# Side-chain changes in a minibinder against a Fulvivirga DUF2383 protein

The starting design was a 74-residue minibinder, modelled with its first two helices and their connecting loop against a largely helical surface of a DUF2383 domain-containing protein from Fulvivirga. All structures and binding outcomes here are computed predictions, with no affinity measurements behind them.

Target sequence: MDTKVSSEVKEIFEVLNERIRGYEKAAEHVRSTEYRSLFEKHMRESRNFENELRPYSEKAPEEAGTRIQGDTWRYWMGLKGALSSDKDESMLEACIRGEKAAIDKYEHVLEDDDLPTDLRTVLRRQLAEIRTSHDNLERLEDLE

Starting design: SDLDRRILDIIRRLRRAVKRAGEPLNDAEEALFEEMDGFLDLMFHGGASEESFREFERVAERFAAAIERRRAQQ

Computed backbone of the complex, before any changes:
Amino acid sequence: MDTKVSSEVKEIFEVLNERIRGYEKAAEHVRSTEYRSLFEKHMRESRNFENELRPYSEKAPEEAGTRIQGDTWRYWMGLKGALSSDKDESMLEACIRGEKAAIDKYEHVLEDDDLPTDLRTVLRRQLAEIRTSHDNLERLEDLE
Amino acid sequence: SDLDRRILDIIRRLRRAVKRAGEPLNDAEEALFEEMDGFLDLMFHGGASEESFREFERVAERFAAAIERRRAQQ
Repeated sequence: MDTKVSSEVKEIFEVLNERIRGYEKAAEHVRSTEYRSLFEKHMRESRNFENELRPYSEKAPEEAGTRIQGDTWRYWMGLKGALSSDKDESMLEACIRGEKAAIDKYEHVLEDDDLPTDLRTVLRRQLAEIRTSHDNLERLEDLE
Repeated sequence: SDLDRRILDIIRRLRRAVKRAGEPLNDAEEALFEEMDGFLDLMFHGGASEESFREFERVAERFAAAIERRRAQQ
């Protein structure tokens, strides 16, 4: 197992775990059943992404945990949800910011020219799907 | 990092203060909350700097004080 590649995939697991927990928090606060279903779909998407990446890391996604920055953002989302008069718009805004964090991590890992070709292909597809989610959330926020 | 942990500790204290005082925020409290949200967004994406942390901390102290004043008057 290439140690650098395994470490980079572990970083992807961290951001995917943060994405899952962030969408879970947002789903707890939104009033729209349609938004709740969308957020739960993105949680399942992230779990599927983790499963596709398991062969490239020594640590399972369950062992990777989250970053302190993601924990911090999730605590803040809890306050936003509790205090916001427009919970649906507030949670959409928070999820858009969380999606940017995942995108940034994927882009950074993809700068490694030494990634195995099959891993690079998987990461690029996953990144494209996260970008689509981000763009969809922005369109929904604009309609609010 | 040390700044990241200090930010988290501040947020935990704010959460407890808000729970004690109850909802909703008044206009002044809401404005301070939006300032903090902006600083956290910058630090979440761009990384915490000493300057960004100090600004967040100043606003957080003002928010906490406003929340406590309102609670004490209830």

On the binder's first helix, Asp4, Arg5, Leu8, Ile11, Arg12, Arg15 and Val18 followed the target surface from Ile68 to Leu83. Loop residues Glu23 and Leu25 also met target Leu83. From the second helix, Phe33, Met36, Asp37 and Leu40 gathered around target Trp76, while Asp41, Phe44 and His45 faced a patch that included target Trp73, Arg97 and Ala101. Each variant was made from the running best and compared with it.

## 1. Met36Trp

Met36Trp gave a large loss in the prediction. The methionine, on the binder's second helix, had rested against target Trp76, and with tryptophan in its place the complex could not be modelled with confidence. A rigid double ring may have been too bulky for this space.

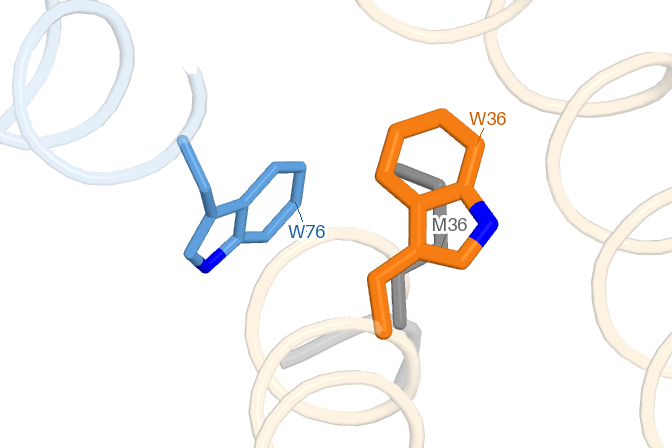
Met36Trp beside target Trp76, with the old side chain in gray, the new one in orange and the target in blue. Each close-up shows one of several predicted models, with close polar atoms joined by dashes; a bond that most other predictions lack is treated as absent in the text.

## 2. Arg12Gln + Asp41Tyr + Phe44Ala

Arg12Gln + Asp41Tyr + Phe44Ala came out behind in the prediction. Gln12 only grazed target Tyr75, against which the arginine had packed. Tyr41 lay against target Trp73 and Arg97 but could not keep the aspartate's salt bridge to the latter. Ala44 gave up the phenylalanine's contacts with target Gln69, Trp73 and Ala101, and binder His45 stopped packing on target Arg97. Removing the ring was a plausible cause of the loss, although the changes were not tested separately.

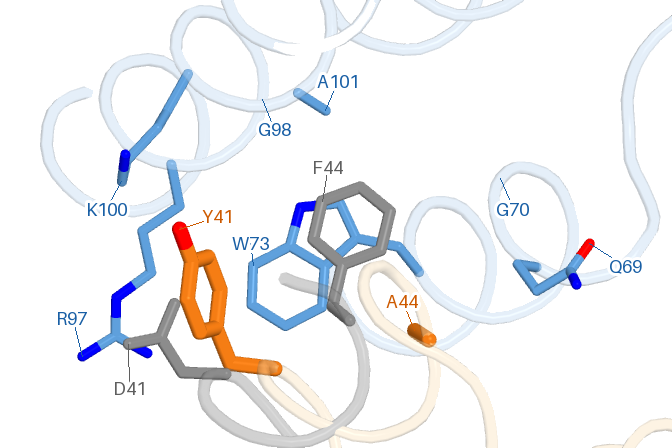
Phe44Ala and Asp41Tyr, with target residues including Gln69, Trp73, Arg97 and Ala101.

## 3. Asp4Glu

A predicted loss followed Asp4Glu, near the start of the binder's first helix. The aspartate had touched target Ile68 and Gln69 and hydrogen-bonded to the glutamine, whereas glutamate kept only the Ile68 contact. Binder Glu23 also left target Leu83. Since the charge was unchanged, the extra methylene may have placed the carboxylate less favorably.

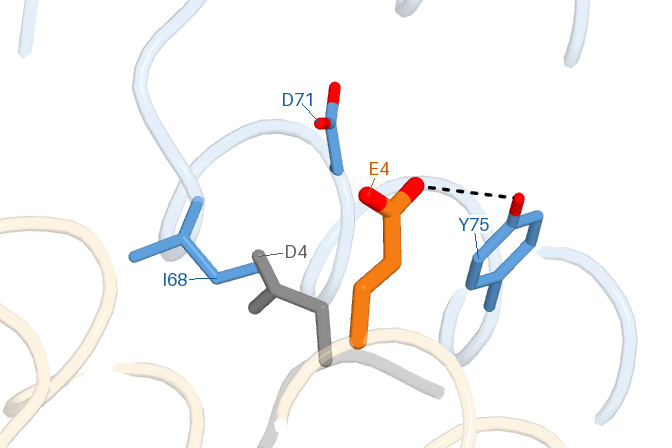
Asp4Glu with target Ile68, Asp71 and Tyr75, the old binder superimposed on the new pose.

## 4. Ile11Val

Ile11Val came out ahead in the prediction and became the running best. Valine retained the isoleucine's packing against target Tyr75 and Trp76 and added target Thr72, although binder Glu23 lost touch with target Leu83. Both side chains are branched and nonpolar, so the smaller one perhaps let the first helix settle more snugly.

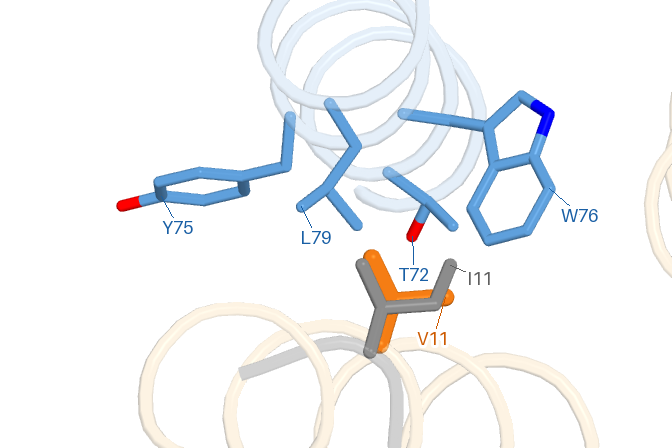
Ile11Val among target Thr72, Tyr75, Trp76 and Leu79.

## 5. Phe44Tyr

Phe44Tyr brought a predicted gain and was carried forward alongside Val11. The ring, on the binder's second helix, still lay against target Gln69, Trp73 and Ala101, and now reached target Gly70 too. The hydroxyl formed no steady hydrogen bond in this model, so the benefit may have come from filling the site more completely while preserving the aromatic packing.

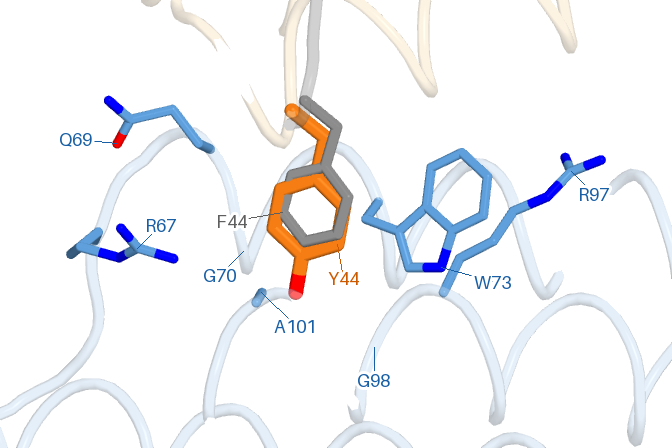
Phe44Tyr, with target residues including Gln69, Gly70, Trp73 and Ala101.

## 6. Leu25Tyr

Leu25Tyr left the prediction about level, and the leucine was retained. Either side chain in this binder loop packed against target Leu83. Elsewhere, binder Arg15 met target Tyr75 and binder Phe63 met target Leu83, while binder Tyr44 withdrew from target Gly70. The loop apparently had room for a ring but gained little from it.

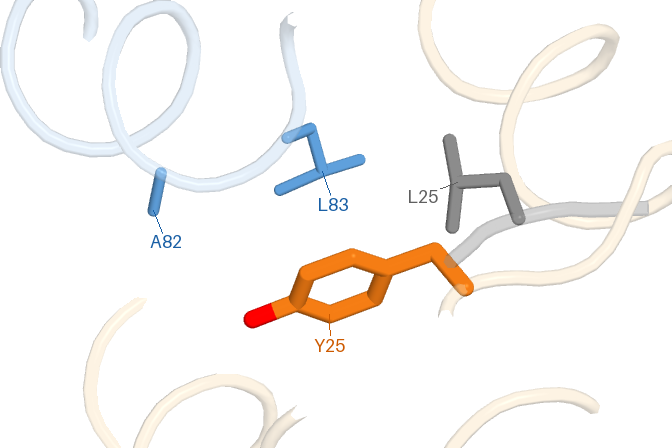
Leu25Tyr next to target Ala82 and Leu83.

## 7. Glu30Arg

Predicted binding was essentially unchanged by Glu30Arg, which was not kept. The glutamate, on the second helix, had no lasting contact with the target, whereas arginine hydrogen-bonded to the backbone of target Leu83. Binder Arg15, Asp37 and Tyr44 picked up contacts with target Tyr75, Lys80 and Gly98, respectively, but binder Asp41 lost its salt bridge to target Arg97. A hydrogen bond at the rim, where water competes, may be worth little.

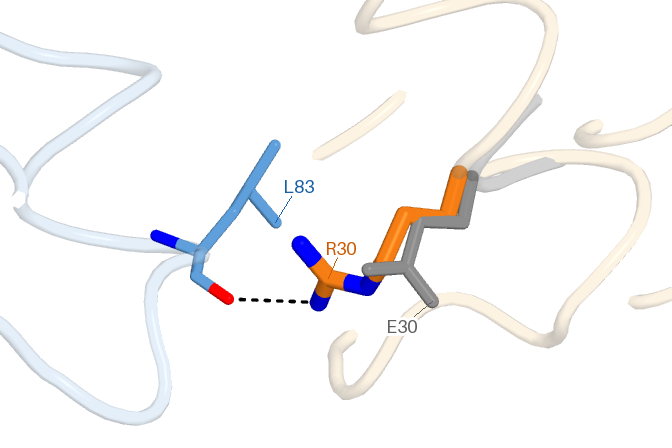
Glu30Arg near target Leu83.

## 8. Leu8Tyr

With Leu8Tyr, the design came out far behind in the prediction. The leucine had fitted against target Ile68, Thr72 and Tyr75, but the tyrosine variant yielded no reliable bound arrangement. The longer, stiffer side chain probably did not fit between the binder's first helix and the target.

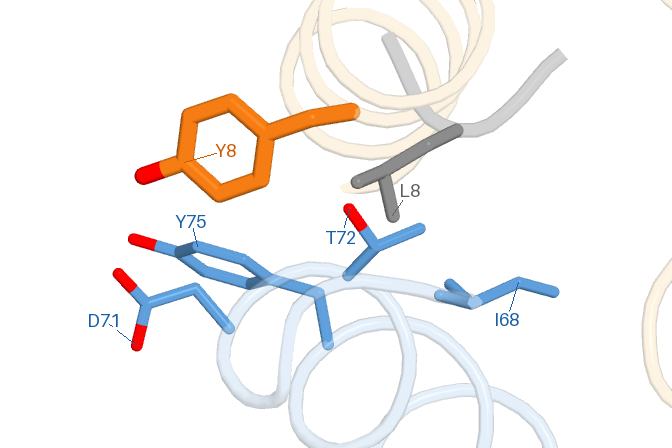
Leu8Tyr with target Ile68, Asp71, Thr72 and Tyr75.

## 9. Leu40Lys

Leu40Lys caused a large predicted loss. In the running best, this second-helix leucine packed against target Trp73 and Trp76. Lysine touched both and also target Thr72, and binder Phe56 gained contact with target Trp76. However, binder Asp37 no longer packed on that tryptophan, and binder Tyr44 left target Gly70. Placing a charge in this hydrophobic site probably cost more than the added contacts returned.

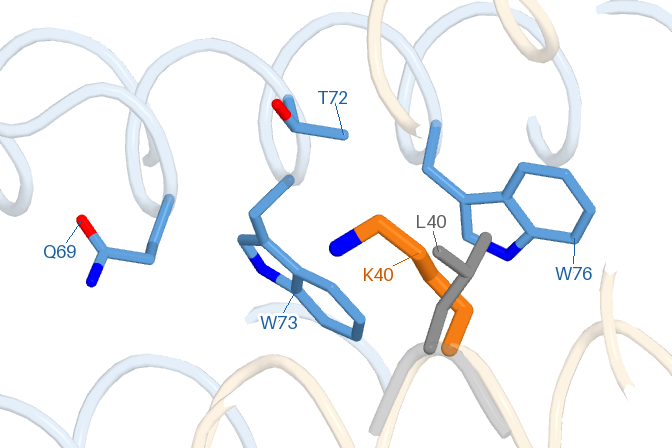
Leu40Lys among target Gln69, Thr72, Trp73 and Trp76.

## 10. Leu14Ile

Leu14Ile made no clear difference to the prediction and was set aside. Both isomers, on the binder's first helix, only brushed target Trp76 and Leu79. With so little contact, moving the branch point presumably mattered little.

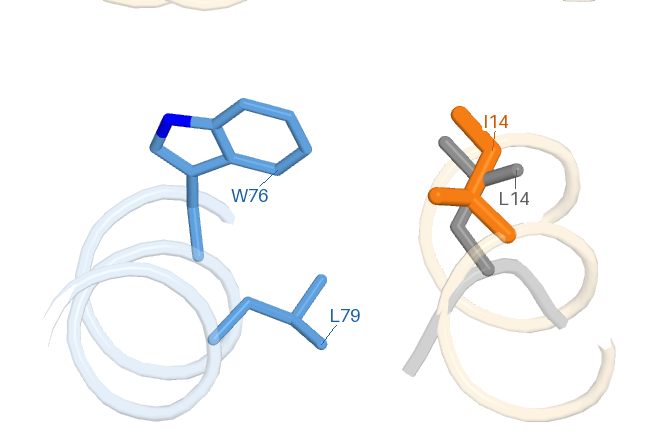
Leu14Ile near target Trp76 and Leu79.

## 11. Leu40Ala

The prediction put Leu40Ala far behind the running best. Alanine still touched target Trp76 but fell short of target Trp73, and a new contact between binder Phe56 and target Trp76 did not compensate. Taken with the lysine variant, this suggested that the site needed both nonpolar character and enough bulk to span the tryptophans.

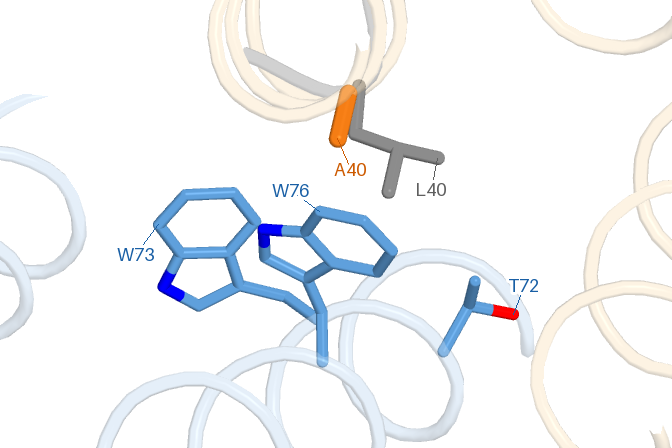
Leu40Ala with target Thr72, Trp73 and Trp76.

## 12. Phe33Met

Phe33Met resulted in a predicted loss. Methionine, on the second helix, met the same target residues as phenylalanine: Trp76, Leu79, Lys80 and Leu83. Binder Arg5, Arg15 and Asp37 even gained contacts with target Ile68, Tyr75 and Lys80, respectively. The contacts therefore did not explain the result, though a flat, rigid ring may have filled this hydrophobic patch better than a flexible chain.

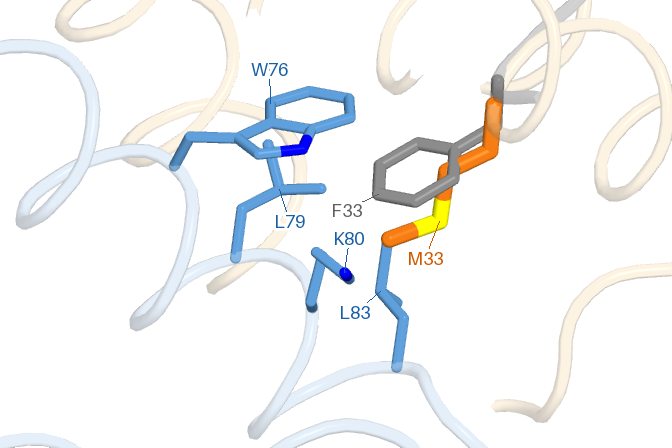
Phe33Met against target Trp76, Leu79, Lys80 and Leu83.

## 13. Arg12Lys + Met36Ile + Asp41Ala

Arg12Lys + Met36Ile + Asp41Ala came out ahead in the prediction, and all three changes joined Val11 and Tyr44 in the running best. Lys12 maintained the packing on target Tyr75, as Ile36 did on target Trp76. Ala41 still touched target Trp73 and Arg97, without the aspartate's salt bridge.

Elsewhere, binder Tyr44 formed a hydrogen bond to target Glu18, and binder Arg15 and Asp37 gained packing on target Tyr75 and Lys80, respectively. Binder Leu8 lost target Tyr75, and binder His45 lost both its packing on target Arg97 and its hydrogen bond to that residue's backbone. The second helix may have shifted to a better fit, but no single change could be credited.

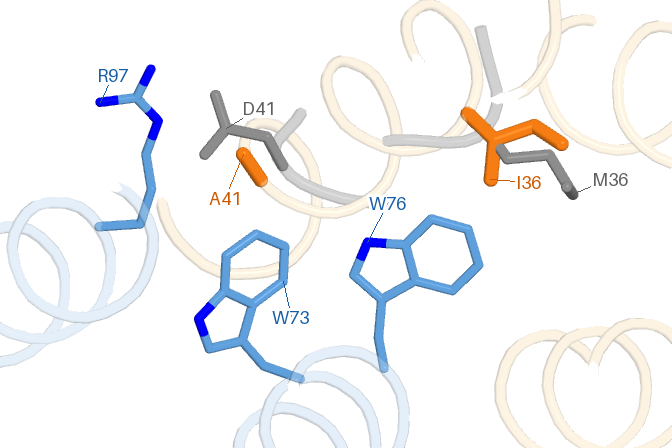
Asp41Ala and Met36Ile with target Trp73, Trp76 and Arg97.

## 14. Leu8Tyr + Asp37Glu + Leu40Phe

A large predicted loss accompanied Leu8Tyr + Asp37Glu + Leu40Phe, and no trustworthy model of the complex emerged. Leu8 had packed on target Ile68 and Thr72, and Leu40 on target Trp73 and Trp76. Asp37 had made a hydrogen bond to target Trp76 and a salt bridge to target Lys80, despite lying near the like-charged target Glu93. Each replacement was larger, making crowding plausible. Since Leu8Tyr alone had been enough to unsettle an earlier design, the effects of the other two remained unknown.

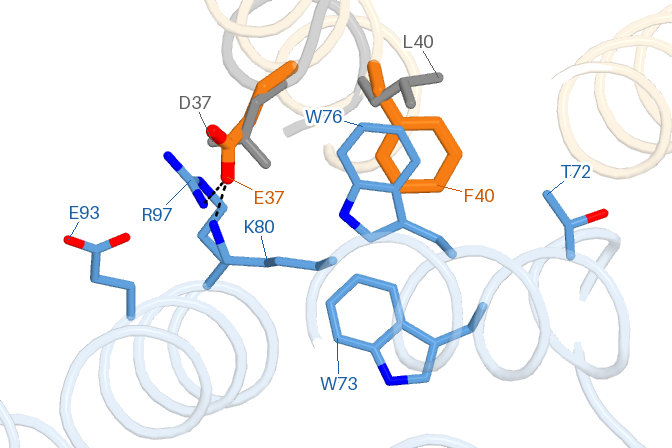
Asp37Glu and Leu40Phe, with target residues including Trp73, Trp76, Lys80 and Glu93.

## 15. Leu40Ala

Made from the updated running best, Leu40Ala again came out far behind in the prediction. As before, the shortened side chain kept target Trp76 and lost target Trp73. The same result in two backgrounds strengthened the inference that leucine's reach across both rings mattered.

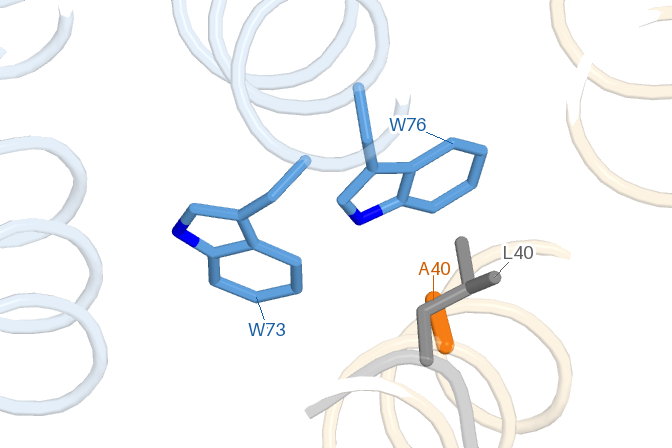
Leu40Ala beside target Trp73 and Trp76.

## 16. Ile7Leu + Asp37Asn + Tyr44Asp

Ile7Leu + Asp37Asn + Tyr44Asp produced a large predicted loss, leaving the binder's placement uncertain. Ile7 had only skimmed target Thr72. Asn37 lacked the charge for the salt bridge to target Lys80. Asp44 removed the ring that had covered target Gln69, Gly70, Trp73 and Ala101, and put an acid where tyrosine had hydrogen-bonded to the acidic target Glu18. The changes at positions 37 and 44 seemed the likelier causes, but neither was isolated.

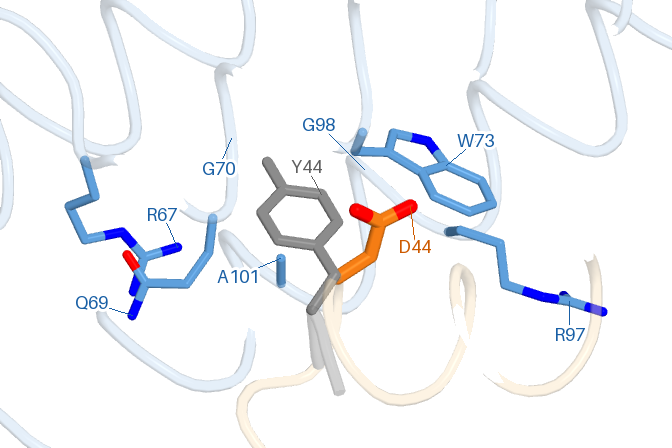
Tyr44Asp with target residues including Gln69, Gly70, Trp73 and Ala101, the variant superimposed on the earlier design's pose.

## The final design and the target's preferences

The best design overall was variant 13, carrying Ile11Val + Arg12Lys + Met36Ile + Asp41Ala + Phe44Tyr. It came out far ahead of the start in the prediction, with a confidently modelled interface.

Final design: SDLDRRILDIVKRLRRAVKRAGEPLNDAEEALFEEIDGFLALMYHGGASEESFREFERVAERFAAAIERRRAQQ

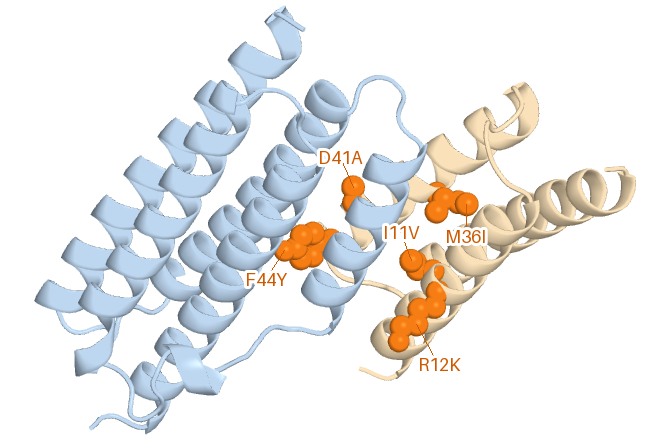
The final complex, with the target in pale blue, the binder in pale orange and side chains that differ from the start as orange spheres.

The predictions favored closely fitted hydrophobic side chains around target Trp73 and Trp76. On the binder's second helix, this meant leucine at position 40 to span both rings, phenylalanine at 33 against target Trp76, Leu79 and Leu83, and tyrosine at 44 against target Trp73 and Ala101, within hydrogen-bonding reach of target Glu18. On the first helix, they favored leucine at 8, the compact valine at 11 and aspartate over glutamate at 4.

Binder Asp37 paired with target Lys80 in the final model, although its contribution was never tested alone. Lys12, Ile36 and Ala41 were favored as a set, which indicated that a salt bridge from position 41 to target Arg97 was dispensable in that setting. The changes tried at binder positions 14, 25 and 30 were about neutral.

The predictions argued against tyrosine at binder position 8, tryptophan at 36, methionine at 33, and lysine or alanine at 40. Less directly, they also argued against removing the ring at 44.